Designing a minibinder for a Pedobacter DUF4843 domain-containing protein

The starting design is a 68-residue helical minibinder that lays its first two helices against a largely helical patch of its target, a DUF4843 domain-containing protein from Pedobacter.

Target sequence: MNKLIYKIAVLLISVSLVSCEKGLMTFDNKNADVYFSDAGRNIPALAFDSTYVSFSYAPKTMDSIKNIVVAVTGGLVDHDREYLLEVSPLSTAISGIHYEALPGKFVIKKNKLLDTIKLKIKKTPDMKTESFIIQFNLLTNENFGNVFKTRKITGKTISTISTKVKFDDIIKKPALWNDAYWGTFSRTKLFFMCEFLEIDPKYLDTGSSIALAEFSVFGKIVKRRLDELKAAGTPVLEDNGSEMKMGASS

Starting design: SEEKYRALRDVIASARRIIRAYRRYDEFTEEMRREIEEARRRLVEEASEYFTPEEIEEIVEYLYSMID

Backbone model:
């Protein structure tokens, strides 16, 4: 009688211990949370949930790497922990075309609290006329929650579990563009002028000391070059096939 | 005096960009000479607030001596 009761009690204790351990492992993922490190910066004015990557004024650049850091709360652990990263269906960028395909698996390595995603953005011709977006969402799984969803900073709210990367190769009309001397702005004309004149395109956008004489000289010299090329049988064309022309004052 | 030194730097930088634009030509046509002269006149006009006419003439002569 007493030996049977003791054997039943030991069995019940053993089952309870196993259930308790598995239960604790199941709930531990709810005590640690994932978030994007850029949204969780200690200085609130430096925190952000979106990035703009531009290829403008850097025509020789072919690729750009954006590092996206995923961080976790809680302490270090002695084993690898997977986290779930989703590319949002709101994204307009195409994997393998606009960016290098991401890993199929995302991991916070043992003894680490961070993982760095290297987003390699590939410059493509369609970026000249269209901006592309990739949005990443952090989802919960067995290892991590996401209860730290938003953060209020300086009169706005940002996400800690979603981040957006916008990128393009759209060039804006430079602030110093002179229609009278240089005519209708186009990307093709800007780079033709700047290459021929040996000036950085940024000078025409941000140069604070451009002389009035330079507007006229640049217009007249580029016009002369266009006329020379046309006379040689190789007229310079705009993207639409029309002849490139300078302004009426040139 | 600080304004004069900044104005001198700006005039020199503008003149260098103008000279660079003409550098590809070994000789200047009369049309090019008129363009260069007009550019010189405009630079002088923009700088006249900070320099005497004699100082401006000296600056421009110095700048064009650097073409050769």
């Amino acid at each position: 009688m007493n030996k049977l009761i003791y054997k039943i009690a030991v069995l019940l204790i053993s089952v309870s211990l196993v259930s308790c351990e598995k239960g604790l492992m199941t709930f531990d993922n709810k005590n640690a949370d994932v978030y994007f490190s850029d949204a969780g910066r200690n200085i609130p004015a430096l925190a952000f949930d979106s990035t703009y990557v531009s290829f403008s004024y850097a025509p020789k650049t072919m690729d750009s790497i954006k590092n996206i850091v995923v961080a976790v709360t809680g302490g270090l652990v002695d084993h690898d922990r997977e986290y779930l990263l989703e590319v949002s269906p709101l994204s307009t960028a195409i994997s393998g075309i606009h960016y290098e395909a991401l890993p199929g698996k995302f991991v916070i390595k043992k003894n680490k609290l961070l993982d760095t995603i290297k987003l390699k953005i590939k410059k493509t011709p369609d970026m000249k006329t269209e901006s592309f977006i990739i949005q990443f969402n952090l989802l919960t799984n067995e290892n991590f929650g996401n209860v730290f969803k938003t953060r209020k900073i300086t009169g706005k709210t940002i996400s800690t579990i979603s981040t957006k990367v916008k990128f393009d190769d759209i060039i804006k009309k430079p602030a110093l563009w002179n229609d009278a001397y240089w005519g209708t702005f186009s990307r093709t004309k800007l780079f033709f002028m700047c290459e021929f004149l040996e000036i950085d395109p940024k000078y025409l956008d941000t140069g604070s000391s451009i002389a009035l004489a330079e507007f006229s000289v640049f217009g007249k010299i580029v016009k002369r070059r266009l006329d020379e090329l046309k006379a040689a049988g190789t007229p310079v064309l705009e993207d639409n096939g029309s002849e490139m022309k300078m302004g009426a004052s040139s | 005096s600080e304004e004069k030194y900044r104005a001198l730097r700006d005039v020199i930088a503008s003149a260098r960009r103008i000279i660079r634009a003409y550098r590809r030509y070994d000789e200047f046509t009369e049309e090019m000479r008129r363009e260069i002269e007009e550019a010189r006149r405009r630079l002088v006009e923009e700088a006249s607030e900070y320099f005497t006419p004699e100082e401006i003439e000296e600056i421009v002569e110095y700048l064009y001596s650097m073409i050769d």

The binder's first helix runs past target Tyr203, Glu214, Val217, Ile221 and Phe196, while its second meets target Ala211 to Ala213, Lys220 and Arg224. Every structure here is computed, and every binding outcome is inferred from those models without any measurement. Each trial mutates the template, the best binder so far.

Trial 1. Binder Arg17, in the first helix, hydrogen-bonds to target Tyr203 and forms a salt bridge with Glu214, while binder Ala21 grazes target Leu197 and Ile221. Is Arg17→Glu/Ala21→Lys a poorer binder than the template? Yes, it is predicted to be far poorer, with no reliable bound structure. A carboxylate facing Glu214 would plausibly repel it, though the lysine may share the blame.

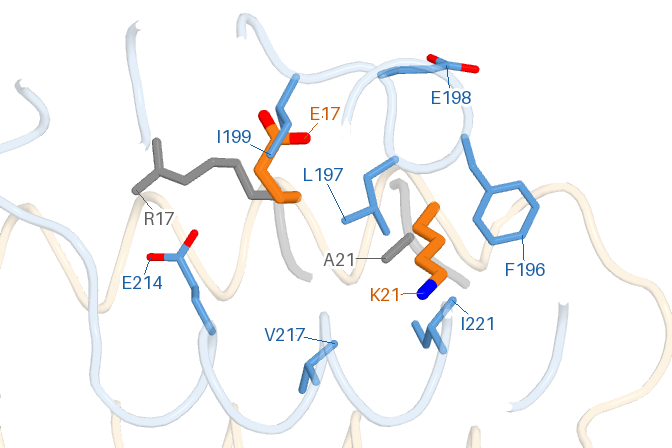
Arg17→Glu/Ala21→Lys is overlaid on the template's pose near target Leu197, Glu214 and Ile221, with old side chains gray, new ones orange and target residues blue. Only one of the repeated predictions is pictured each time, with dashes for its possible hydrogen bonds; the text goes by what most predictions agree on, which may be fewer bonds.

Trial 2. In the binder's first helix, Ile18 rests against target Glu214 and Val217, and Arg24 against target Phe196. How does Ile18→Pro/Arg24→Tyr affect the thermodynamic favourability of binding? It falls steeply in the prediction, and the binder's placement becomes uncertain. Proline probably disrupts the helix, but neither mutation is tested alone.

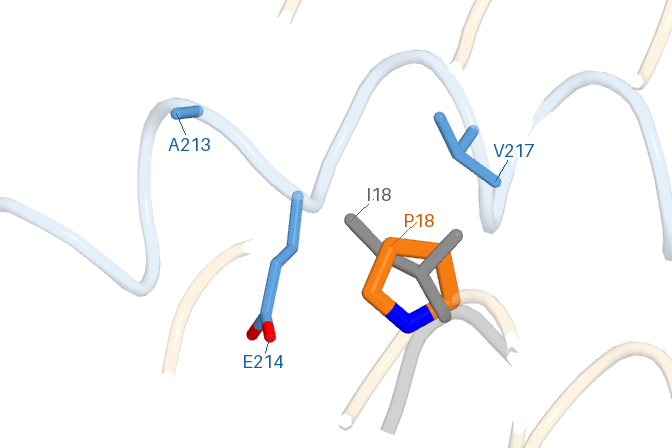
Ile18→Pro is shown with target Ala213, Glu214 and Val217.

Trial 3. Binder Thr29 lies in a loop without lasting target contact, whereas Arg17 engages target Tyr203 and Glu214. Does Arg17→Thr/Thr29→Ser weaken the interaction? Yes, it is predicted to weaken it greatly, leaving no dependable complex. Threonine lacks arginine's reach and charge, which makes position 17 the likelier cause.

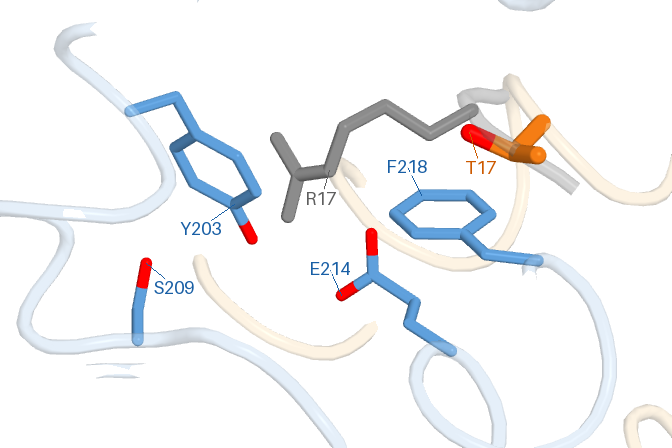
Arg17→Thr is overlaid on the template's pose near target Tyr203, Glu214 and Phe218.

Trial 4. Binder Ile18 touches target Glu214 and Val217, and binder Arg24 touches target Phe196. Suppose someone claims that Ile18→Leu/Arg24→Ala binds better than the template. Should you agree? No, it is expected to bind far worse, and the model cannot settle on a placement. Leucine may fit differently despite being just as hydrophobic, or alanine may leave Phe196 uncovered.

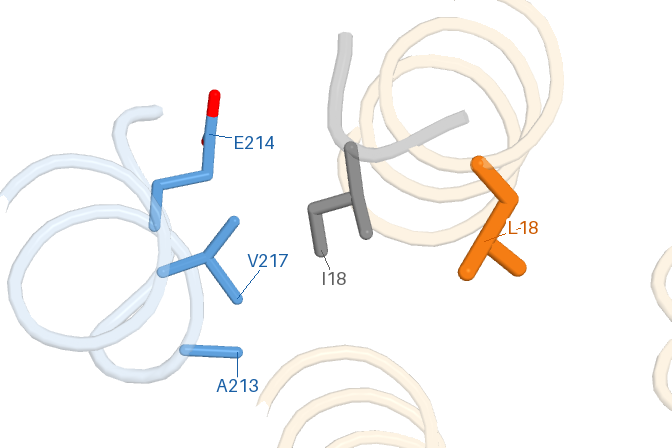
Ile18→Leu is overlaid on the template's pose near target Ala213, Glu214 and Val217.

Trial 5. Binder Arg42, in the second helix, hydrogen-bonds to target Tyr181 and leans on Ala213. Would Arg42→Gln outcompete the template? Plausibly not, as they look evenly matched in the prediction. Glutamine stays against Ala213 and hydrogen-bonds to its backbone, perhaps offsetting the lost bond to Tyr181. The template is unchanged.

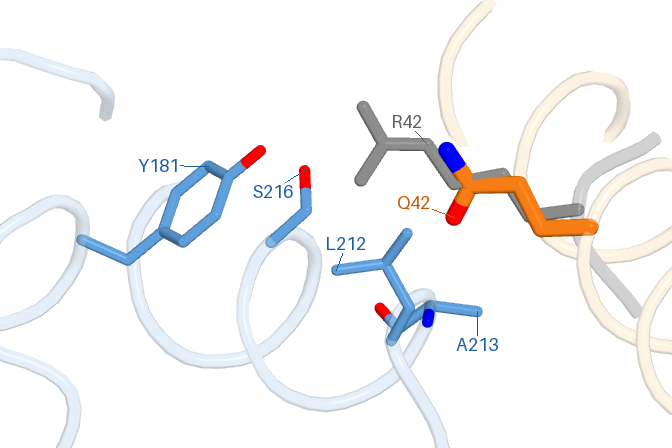
Arg42→Gln is shown with target Tyr181, Leu212 and Ala213.

Trial 6. Binder Tyr25, in the loop after the first helix, hydrogen-bonds to target Glu228, and Arg42 contacts target Tyr181 and Ala213. Is Tyr25→Met/Arg42→Gln a poorer binder than the template? No, it is predicted to be better, and it becomes the template. Met25 nestles against target Phe196, Ile221 and Arg224, while Gln42 only brushes Ala213. Binder Arg24 gains a salt bridge with target Glu198 and binder Ala21 meets target Phe218, although binder Glu35 leaves target Lys220. Since Gln42 alone made little difference, the gain probably comes from flexible methionine fitting a nonpolar patch.

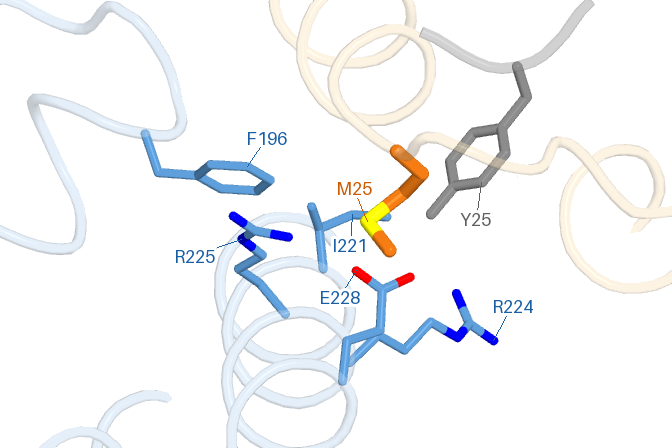
Tyr25→Met is shown near target Phe196, Ile221, Arg224 and Glu228, with the old binder overlaid on the new pose.

Trial 7. Binder Leu8, early in the first helix, has no persistent target contact. What does Leu8→Val do to the favourability of binding? It drops sharply in the prediction, and no trustworthy complex emerges. The contacts do not explain this, but valine is smaller and less suited to helices, so the binder's fold may suffer.

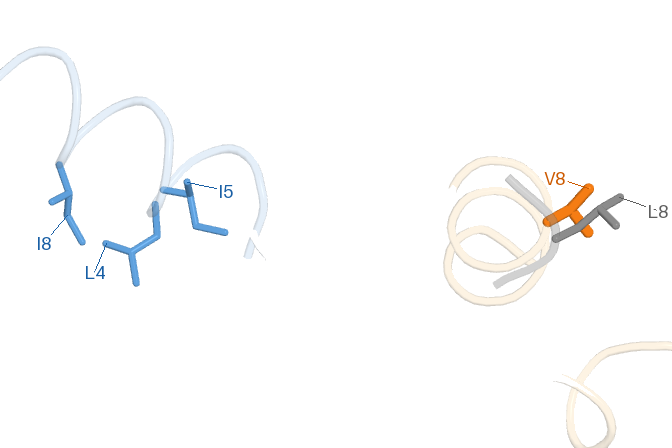
Leu8→Val is shown with the target's Leu4, Ile5 and Ile8.

Trial 8. Binder Leu8 lacks a steady target partner, and Ala39, in the second helix, skims target Ala213 and Val217. Does Leu8→Thr/Ala39→Met weaken the interaction? Yes, severely according to the model, which finds no convincing arrangement. Threonine is branched like valine and may cause similar trouble, while methionine could crowd the interface.

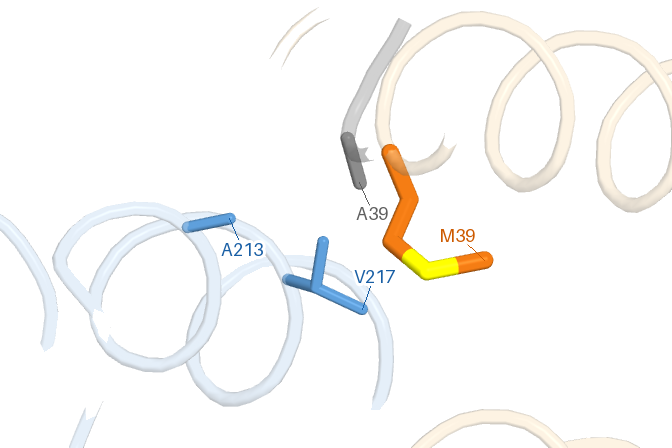
Ala39→Met is shown with target Ala213 and Val217.

Trial 9. Binder Arg17 still bonds to target Tyr203 and pairs with Glu214. Would you agree that Arg17→Val binds better than the template? You should disagree, since it is predicted to bind much worse, with no well-defined placement. This single mutation isolates position 17 and suggests that its hydrogen bond and salt bridge, both impossible for valine, anchor the binder.

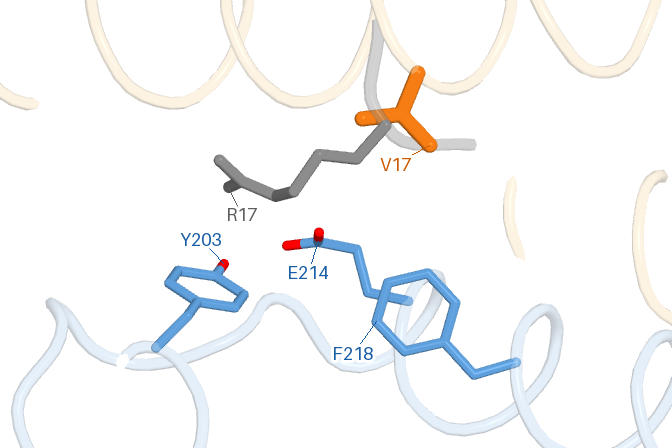
Arg17→Val is overlaid on the template's pose near target Tyr203, Glu214 and Phe218.

Trial 10. Binder Ile59, in the third helix, makes no lasting target contact, while Arg17 holds target Tyr203 and Glu214. Would Arg17→Leu/Ile59→Met outcompete the template? No, it would be expected to lose heavily, and its docking is unresolved. Leucine suits helices well, so the missing polar contacts seem the common problem at position 17, though Met59 may contribute.

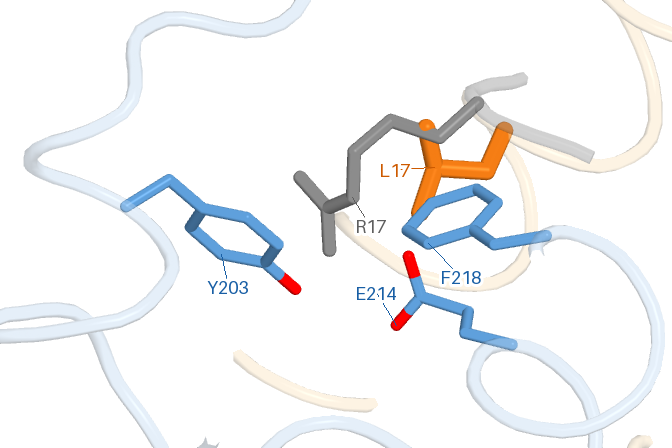
Arg17→Leu is overlaid on the template's pose near target Tyr203, Glu214 and Phe218.

Trial 11. Binder Ala21 sits against target Phe218, and binder Ala39 lightly touches target Ala213 and Val217. Is Ala21→Ile/Ala39→Glu a poorer binder than the template? Yes, far poorer by prediction, with no credible bound structure. Either larger side chain might hold the helices off the target, and glutamate would also bring charge to a nonpolar spot.

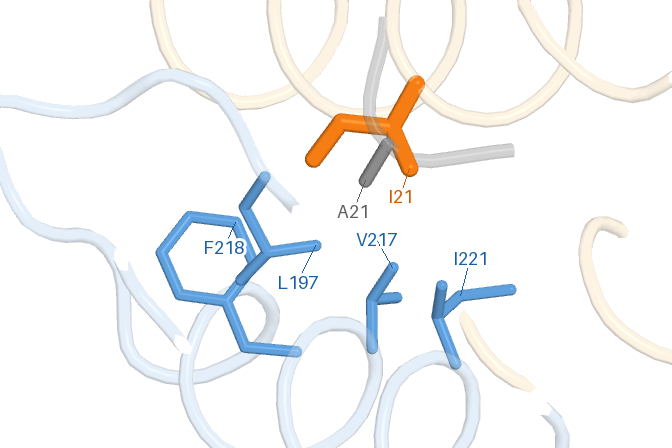
Ala21→Ile is shown with target Leu197, Val217, Phe218 and Ile221.

Trial 12. Binder Met25 contacts target Phe196, Ile221 and Arg224, and Glu46, in the second helix, lies against target Leu212 and hydrogen-bonds to its backbone. How does Met25→Leu/Glu46→Asp affect the favourability of binding? It is predicted to go down. Leu25 keeps methionine's partners and adds target Arg225, with which binder Asp26 now forms a salt bridge. Asp46, however, loses the hydrogen bond and hardly reaches Leu212, and binder Ile18 slips off target Ala213. The shorter acid is the likelier culprit, though it is not tested alone.

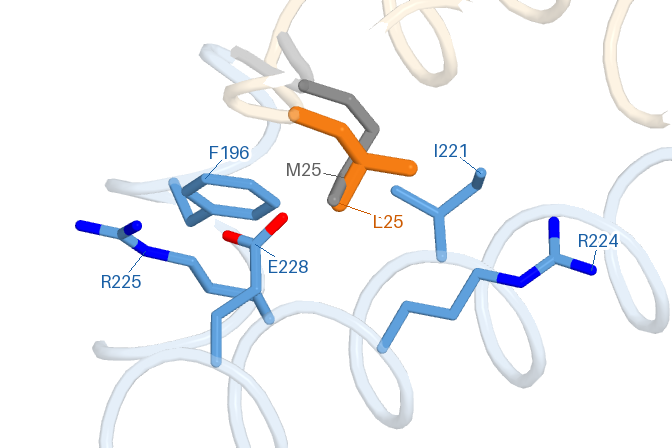
Met25→Leu is shown with target Phe196, Ile221, Arg224 and Arg225.

Trial 13. Neither binder Ile36, in the second helix, nor Met66, in the third, steadily touches the target. Does Ile36→Lys/Met66→Glu weaken the interaction? No, the predicted interaction tightens, and both mutations enter the template. The new residues also stay clear of the target, and the only added contact is binder Gln42 settling against target Ala213. That explains little, but charged side chains may suit the binder's surface better than hydrophobic ones.

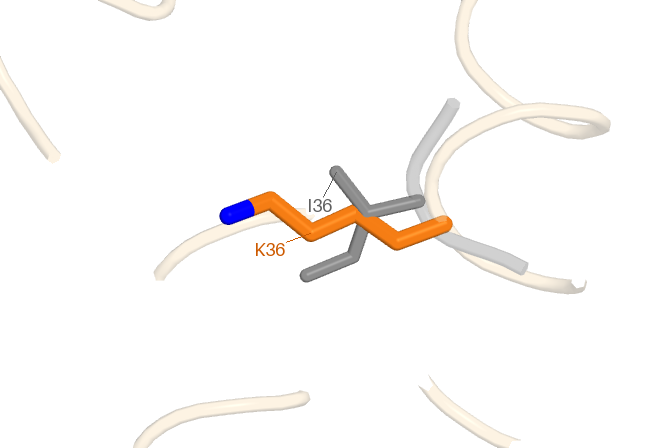
Ile36→Lys is shown with no target residue near enough to draw.

Trial 14. Binder Ile19, in the first helix, has no regular contact with the target. Do you agree that Ile19→Ala binds better than the template? You should, as it is predicted to bind better and becomes the template. Ala19 makes no steady contact either, so the interface offers no explanation. Alanine's strong helix preference may steady the segment carrying binder Arg17 and Ile18.

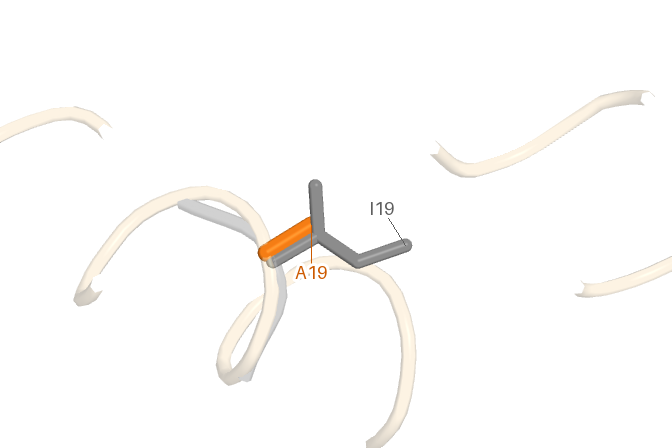
Ile19→Ala is shown with no target residue near enough to draw.

Trial 15. In the binder's first helix, Ala21 grazes target Leu197, Val217 and Ile221, and Tyr22 covers Val217 and Ile221. Would Ala21→Phe/Tyr22→Asp outcompete the template? No, it is predicted to lose by a wide margin, with no reliable placement. Phenylalanine may be too bulky, or aspartate may be a poor partner for the nonpolar surface that tyrosine covered.

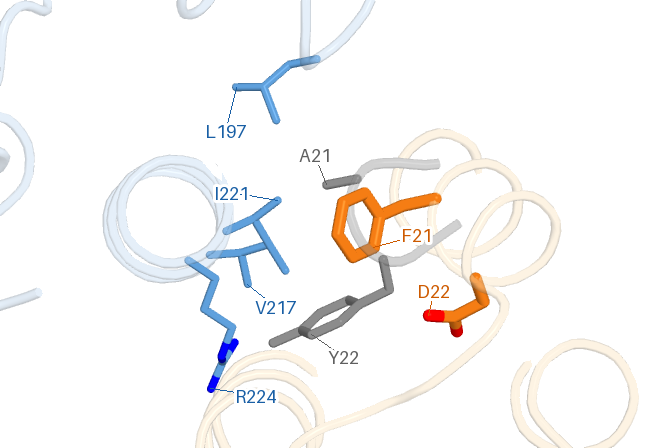
Ala21→Phe/Tyr22→Asp is overlaid on the template's pose near target Leu197, Val217 and Ile221.

Trial 16. Binder Tyr22 lies on target Val217 and Ile221, while Ser48, in the second helix, has no steady target contact. Is Tyr22→Phe/Ser48→Ala a poorer binder than the template? Yes, it is predicted to be poorer. Phe22 keeps both partners and Ala48 gains none, but contacts shift elsewhere. Binder Met25 leaves target Phe196 and binder Glu46 loosens against target Leu212, while binder Arg20 gains a hydrogen bond to the backbone of target Glu198. Either mutation might subtly reposition the binder.

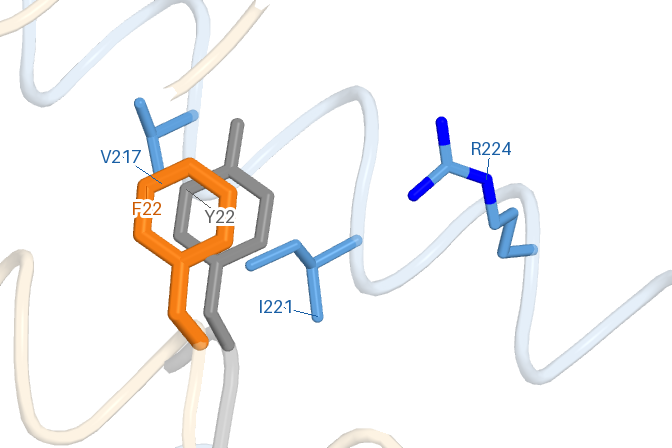
Tyr22→Phe is shown with target Val217, Ile221 and Arg224.

Trial 17. Binder Glu35, in the second helix, forms a salt bridge with target Arg224. How does Glu35→Met affect the favourability of binding? It plunges in the prediction, and the complex is no longer well defined. Methionine has similar reach but no charge, so the salt bridge probably matters even though binder Glu31 also pairs with Arg224.

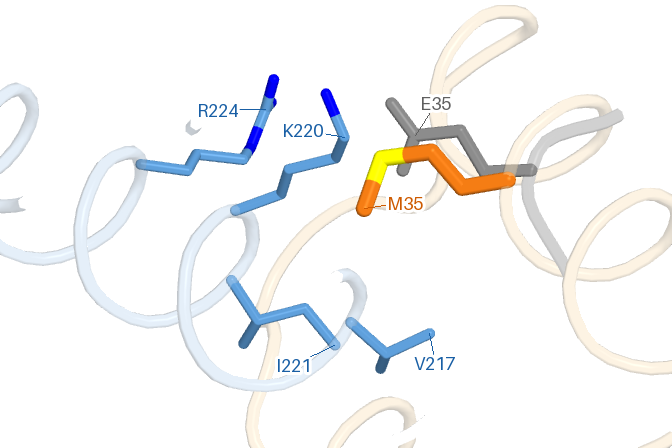
Glu35→Met is shown with target Val217, Lys220, Ile221 and Arg224.

The best design comes from trial 14 and carries Ile19→Ala/Tyr25→Met/Ile36→Lys/Arg42→Gln/Met66→Glu. It is predicted to bind far better than the starting design, with a confidently modelled interface.

Final design: SEEKYRALRDVIASARRIARAYRRMDEFTEEMRREKEEARRQLVEEASEYFTPEEIEEIVEYLYSEID

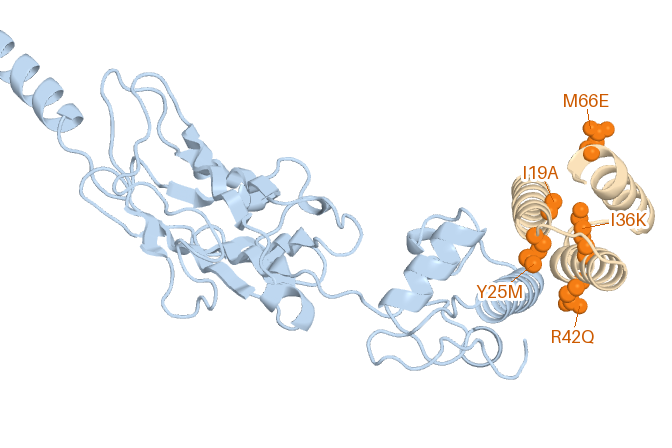
The whole final complex shows the target in pale blue, the binder in pale orange and the mutated side chains as orange spheres.

For this target, the predictions favor charged anchors around a nonpolar centre. The best-supported anchors are binder Arg17, facing target Tyr203 and Glu214, and binder Glu35, facing target Arg224. In the centre, they favor binder Ile18 and Tyr22 over target Val217 and Ile221, with Met25 reaching target Phe196. Paired mutations give weaker support for keeping Arg24 by target Phe196 and Glu198, a full-length Glu46 by the backbone of target Leu212, and small residues at binder positions 21 and 39. Position 42 accepts arginine or glutamine.

Outside the interface, the predictions favor keeping binder Leu8 and adopting Ala19 and the Lys36/Glu66 pair. They argue against removing either anchor's charge, putting proline in the first helix, or adding bulk where the binder's alanines lie close to the target.